Scientist: The target is tropinone reductase I from Pentapetalae.

Target sequence: MAEAKINLGDRWSLKGLTALVTGGSRGIGHAIVEELARSGAVVHTCSRSQRDLHERLLEWESKGLKVTGSVCDLISRDEREKLMETVSSAFDGKLNILVSLAPY

Starting nanobody, numbered sequentially: QVQLQESGGGLVQAGGSLRLSCAASGSISRILRMGWYRQAPGKQRELVAAINSGGRTNYANSVKGRFTISRDNAANTVYLQMNSLKPEDTAVYYCNVDILTRFGIINNYWGQGTQVTVSS

Structure prediction before any mutation:
């Protein structure tokens, strides 16, 4: 099930919160990653394309946004499970916000 | 650019113990997670144990109370102490690590595997 939280309310603070946005390298996912990170969240995202992911991560770094990413084919159950293990480790077991977008 | 060196496998009788080691070397920036997976013949690879950079651990239910994972951050090394071994623990054990690059990408690496055989 895809659930998108495109509008997170006002722009005050998500500081201290963690988020995973699947498919954040382009389109609506890209916008959601930026909005969450601009609001102070620490965001992890994923893409099937290492090139797209790297380009987005460079862009977000240049804007001062705290974003990390990993390559993940969301059709693969094994890769989805690995993604969740990576996210759990990176966020020390605390994931506050999950935005699951369709992979296309 | 990242190499994983596993050691400590072998043949042991049921009830015995083994300690696995995995050292990461090469172009290593920040290790977020180190862990062990295992695969028995004809079965899917499964998580055995993992430990993150802050020391938080996660274990498969089948090994809780018998296996202990630990890491030496200065040596970039993870250990798996396996006690009270059972024939069902027979498998190839694989080291797996997540490394954060300076560009914000988290890359995943696998070791070559080390055989653990538990005889009854």
């Amino acid at each position: 099930m895809a659930e998108a939280k495109i509008n997170l309310g006002d722009r005050w603070s998500l500081k201290g919160l963690t988020a995973l946005v699947t498919g954040g390298s382009r389109g609506i996912g890209h916008a959601i990653v930026e909005e969450l990170a601009r609001s102070g969240a620490v965001v992890h995202t994923c893409s099937r394309s290492q090139r797209d992911l790297h380009e987005r991560l460079l862009e977000w770094e240049s804007k001062g946004l705290k974003v990390t990413g990993s390559v993940c084919d969301l059709i693969s159950r094994d890769e989805r499970e690995k993604l969740m293990e990576t996210v759990s480790s990176a966020f020390d077991g605390k994931l506050n916000i999950l935005v699951s977008l369709a992979p296309y | 650019q990242v190499q994983l060196q596993e050691s400590g496998g072998g043949l042991v009788q049921a009830g015995g113990s083994l300690r696995l080691s995995c050292a990461a070397s090469g172009s290593i920036s920040r290790i977020l997670r180190m862990g062990w997976y295992r695969q028995a013949p004809g079965k899917q690879r499964e998580l055995v144990a993992a430990i993150n950079s802050g020391g938080r651990t996660n274990y498969a239910n089948s090994v809780k109370g018998r296996f202990t994972i630990s890491r030496d951050n200065a040596a970039n090394t993870v250990y798996l102490q396996m006690n009270s071994l059972k024939p069902e623990d027979t498998a190839v054990y694989y080291c797996n690590v997540d490394i954060l690059t300076r560009f914000g990408i988290i890359n995943n690496y696998w070791g070559q595997g080390t055989q653990v055989t538990v005889s009854s």

Structures and binding effects here are model predictions, and experiments might show something different.

In the first trial, binder CDR3 takes G104K and I105L. G104 makes a backbone hydrogen bond with target G69, and I105 rests against target H54 and L57. Tell me what this does to predicted affinity.

Colleague: Raises it, so this becomes the parent. K104 keeps the backbone bond and adds a salt bridge to target E61 and contact with T68. L105 lies against the target helix at Q50, L53 and L57. Either mutation could be responsible.

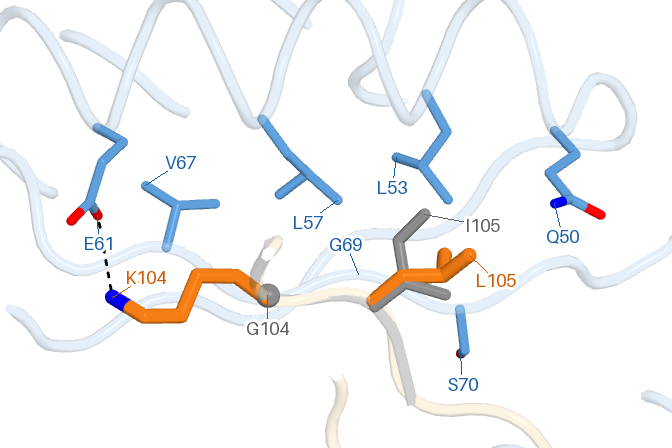
G104K and I105L near target L53, L57 and E61, with old side chains gray, new ones orange and target residues blue. Here and below, any dashes link polar atoms that lie close in one sampled model; the discussion ignores those that don't recur across predictions.

Scientist: Binder D98 forms a salt bridge with target K82 and a hydrogen bond with T86, while K104 pairs with target E61. Are D98Q and K104R likely to harm binding?

Colleague: Yes, likely very harmful. Q98 bonds to target S89 instead, and R104 touches target L57 and T68. Both salt bridges disappear, which may explain the drop.

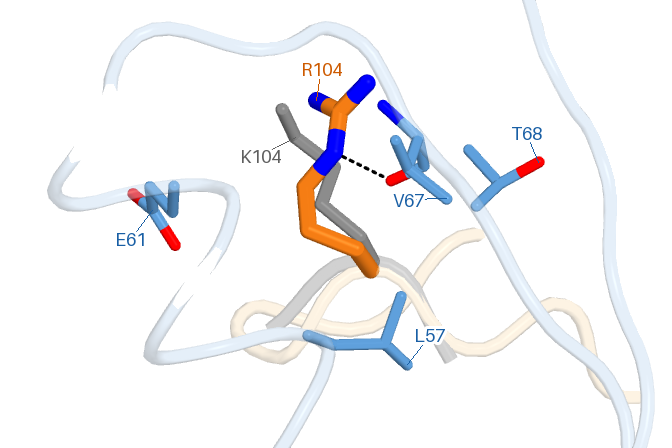
K104R near target L57, E61 and T68.

Scientist: In CDR2, R56 hydrogen-bonds to target S88 and pairs with D92. Is R56H a predicted upgrade?

Colleague: No, a downgrade. H56 makes no lasting contact, and binder N52 loses its bond to target D92. Histidine is probably too short and too weakly charged to replace arginine.

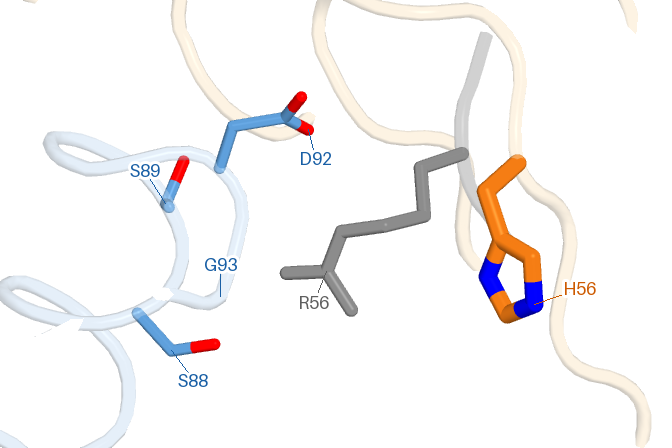
R56H near target S88 and D92.

Scientist: Binder F103 leans on target H54, and K104 still pairs with target E61. Do F103T and K104R compromise predicted binding relative to the parent?

Colleague: No, they improve it, and both carry forward. T103 keeps the H54 contact, while R104 retains the salt bridge and also reaches target V67. Arginine's broad tip may suit that site, though neither mutation is isolated.

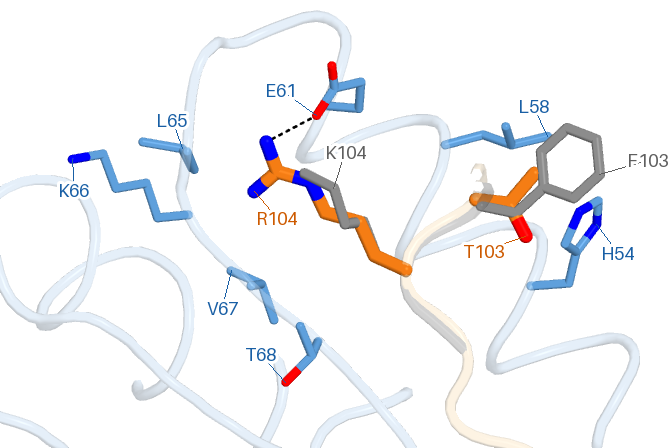
F103T and K104R near target H54, E61 and V67.

Scientist: Could D98Q alone, replacing the partner of target K82 and T86, give a tighter hold?

Colleague: No, a much looser hold is predicted. Q98 again bonds to target S89, and binder R33 loses contacts too. A neutral amide cannot form the salt bridge, so the negative charge probably matters.

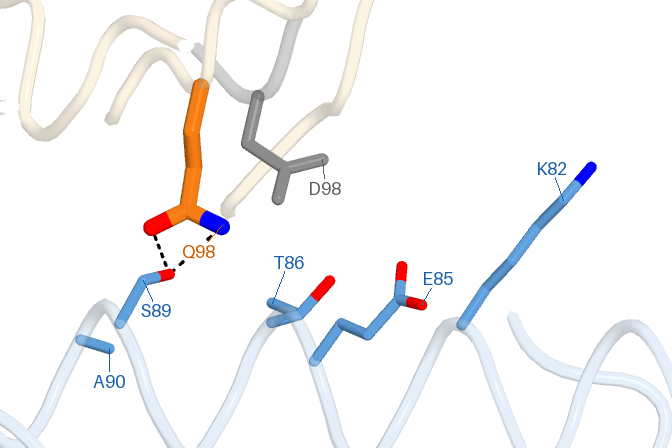
D98Q near target K82, T86 and S89.

Scientist: Binder N96 only grazes target K82. Is modelled binding preserved, improved or reduced following N96F?

Colleague: Greatly reduced. F96 finds no stable partner, and binder R33 and Y37 stop resting against target E85. The ring may disturb its neighbours, but the site's own contacts explain little.

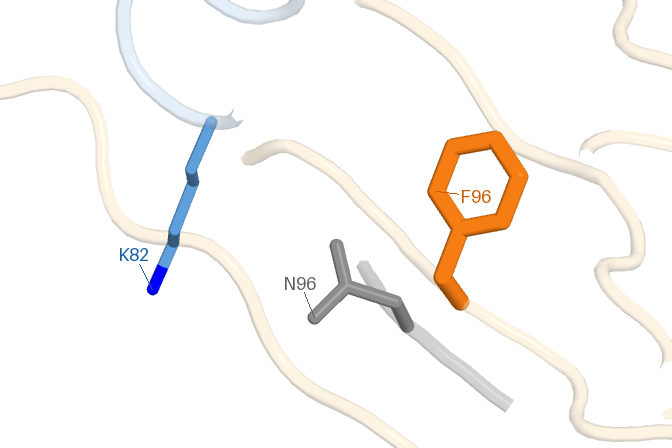
N96F near target K82.

Scientist: In CDR1, R33 pairs with target E85 and bonds to S89, but sits near the positive K82. R104 pairs with target E61. Tell me what R33Y with R104E does to predicted affinity.

Colleague: Leaves it about the same, so the parent stays. Y33 rests on E85 and S89, and E104 keeps the backbone bond to target G69. Both salt bridges go, perhaps offset by relief of the repulsion from K82.

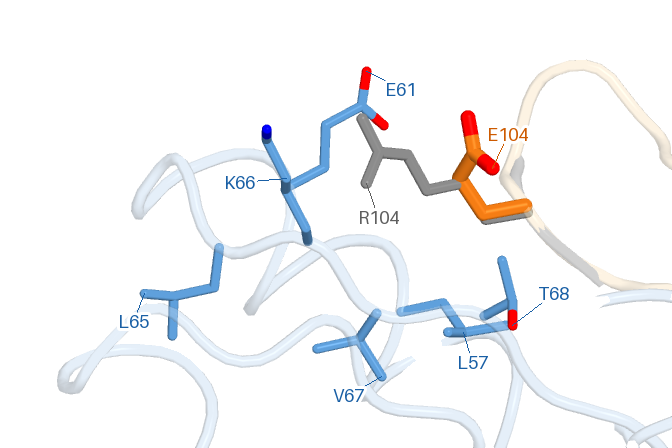
R104E near target E61 and T68.

Scientist: In this parent, R56 lies against target D92, and N96 skims target K82. Are R56M and N96G likely to be harmful?

Colleague: Yes, a large loss is expected. Neither new residue holds a contact, and binder R33 loses its salt bridge. Losing the charge near D92 or loosening CDR3 with glycine could each contribute.

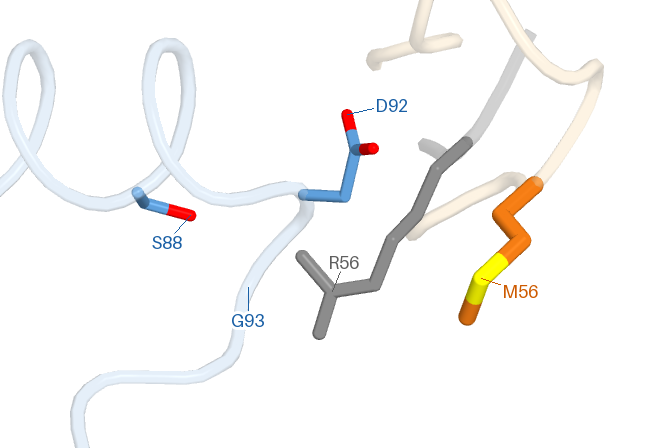
R56M near target S88 and D92.

Scientist: Binder L105 nestles against target Q50, L53 and L57. Is going back with L105I an upgrade?

Colleague: No, a large predicted downgrade. I105 keeps L53 and L57 but misses Q50, and binder R33 loses its salt bridge. Isoleucine is similarly hydrophobic but branches nearer the backbone, so shape probably matters.

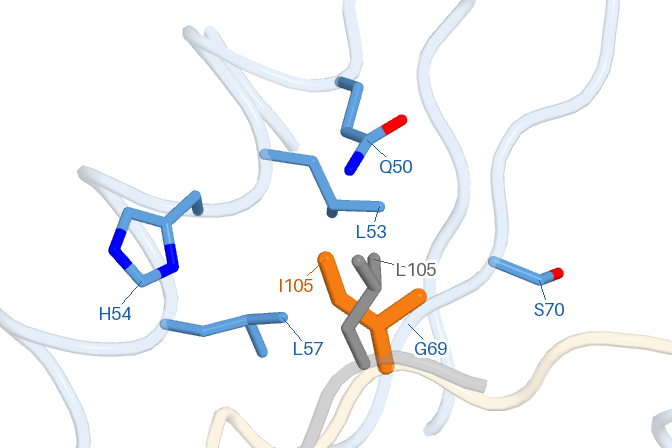
L105I near target Q50, L53 and L57.

Scientist: Binder L100 just brushes target T68. Does L100F, together with L105I at that same helix patch, compromise binding?

Colleague: Yes, severely, in the prediction. F100 settles against T68, and I105 touches target L53, H54 and L57 but again misses Q50. L105I is costly alone, so all we learn about the ring is that it fails to compensate.

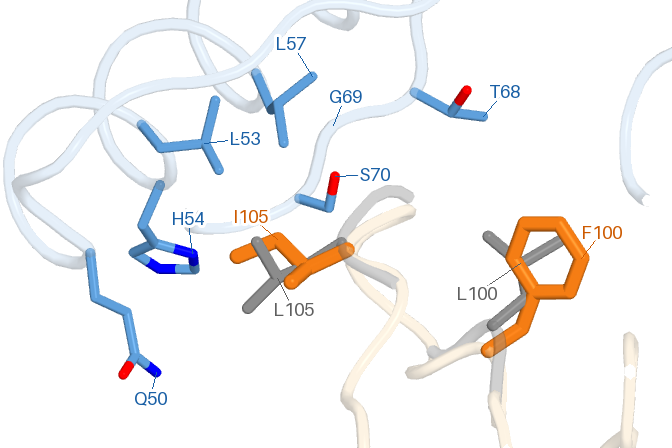
L100F and L105I near target T68, L53 and L57.

Scientist: Could R56G and L105S, replacing the side chains against target D92 and the Q50, L53 and L57 patch, tighten the hold?

Colleague: No, the modelled hold is far looser. G56 has no steady partner, and S105 hardly reaches target L57 and G69. Both are probably too small to cover these surfaces.

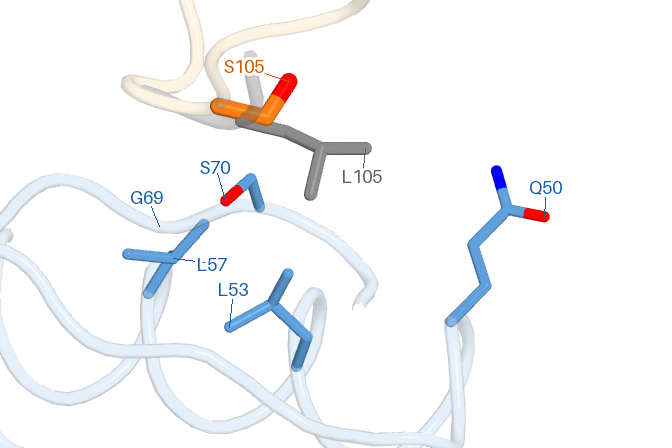
L105S near target L53, L57 and G69.

Scientist: Binder I106 sits against target H44 and T86, its backbone bonded to G69. D98 holds target K82 and T86. Is predicted binding preserved, improved or reduced following D98N and I106Y?

Colleague: Sharply reduced. No reliable binding arrangement emerges, so there are no new contacts to interpret. Lost charge or crowding by tyrosine are plausible causes.

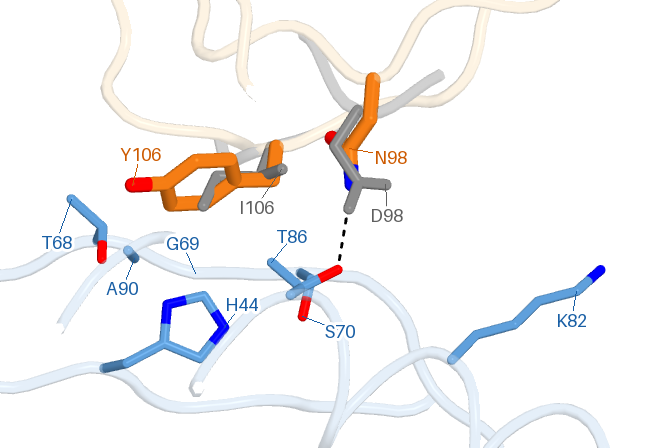
D98N and I106Y near target H44, K82 and T86.

Scientist: L105 covers target Q50, L53 and L57, and I106 covers target H44 and T86. Tell me what L105H with I106H does to predicted affinity.

Colleague: Lowers it greatly, and the binder's placement is again uncertain. Polar rings may be poor substitutes for two adjacent hydrophobic side chains.

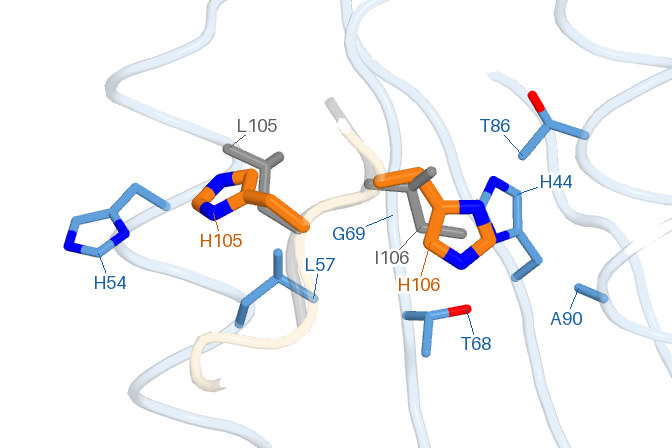
L105H and I106H near target H44, L57 and T86.

Scientist: Are D98N and L105Q, replacing the partners of target K82 and that helix patch, likely to be harmful?

Colleague: Yes, likely very harmful. N98 shifts to target S89, as glutamine did. Q105 bonds to target Q50 and touches L53 but leaves L57. The new hydrogen bonds apparently cannot repay the lost salt bridge and hydrophobic contact.

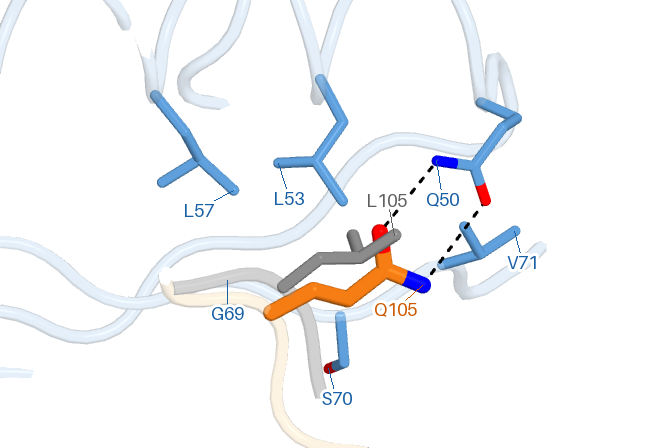
L105Q near target Q50, L53 and L57.

Scientist: Binder N52 hydrogen-bonds to target D92 and the backbone of S89. Is N52Y an upgrade?

Colleague: No, a steep predicted downgrade. Y52 lies against target S88 and S89 but makes neither bond, and binder D98 loses target T86. This spot seems to suit a compact polar group.

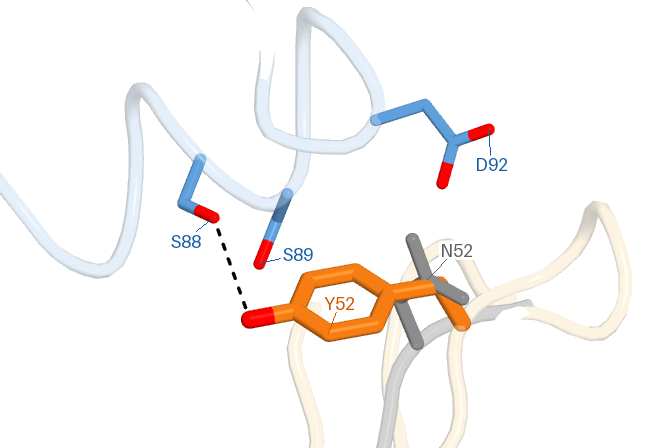
N52Y near target S88, S89 and D92.

Scientist: R33 still pairs with target E85 and bonds to S89, close to K82. Does R33S compromise predicted binding?

Colleague: No, it is a large improvement and carries forward. S33 hydrogen-bonds to both E85 and S89. Binder Q44, R45 and A50 gain contacts with target R77, D78 and E85 respectively, although binder Y37 leaves E85. Serine probably removes the repulsion while letting the framework settle closer.

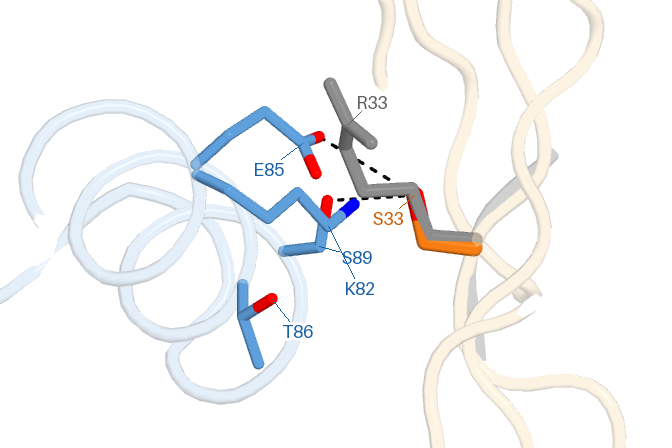
R33S near target K82, E85 and S89.

Scientist: Which design is best overall?

Colleague: That one, with R33S, F103T, G104R and I105L. It is predicted to bind far better than the start, with a confidently modelled interface.

Final sequence: QVQLQESGGGLVQAGGSLRLSCAASGSISRILSMGWYRQAPGKQRELVAAINSGGRTNYANSVKGRFTISRDNAANTVYLQMNSLKPEDTAVYYCNVDILTRTRLINNYWGQGTQVTVSS

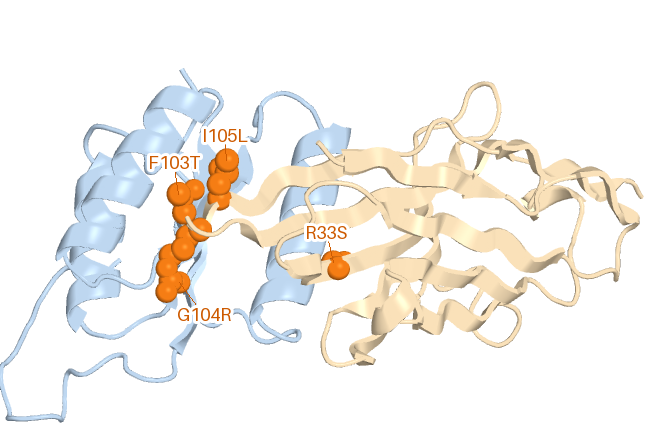
The final complex, with the target pale blue, the binder pale orange and side chains that differ from the start as orange spheres.

Scientist: What does this target want from a binder?

Colleague: The predictions favor a CDR3 whose backbone pairs with target G69 through positions 104 and 106. They favor leucine at 105 against target Q50, L53 and L57, and keeping isoleucine at 106 against target H44, T68 and T86. Threonine at 103 suits target H54, and arginine at 104 pairs with target E61, though that charge is not shown to be essential.

Along the target helix bearing K82 to S89 and the loop beyond, they favor aspartate at binder 98 for K82 and T86, a small polar serine at 33 for E85 and S89, asparagine at 52 for S89 and D92, and arginine at 56 for S88 and D92.

They argue against neutralizing 98, a long positive side chain at 33, bulky rings at 52 or 96, and shortening 56. At 105, every replacement for leucine comes with weaker predicted binding, even isoleucine.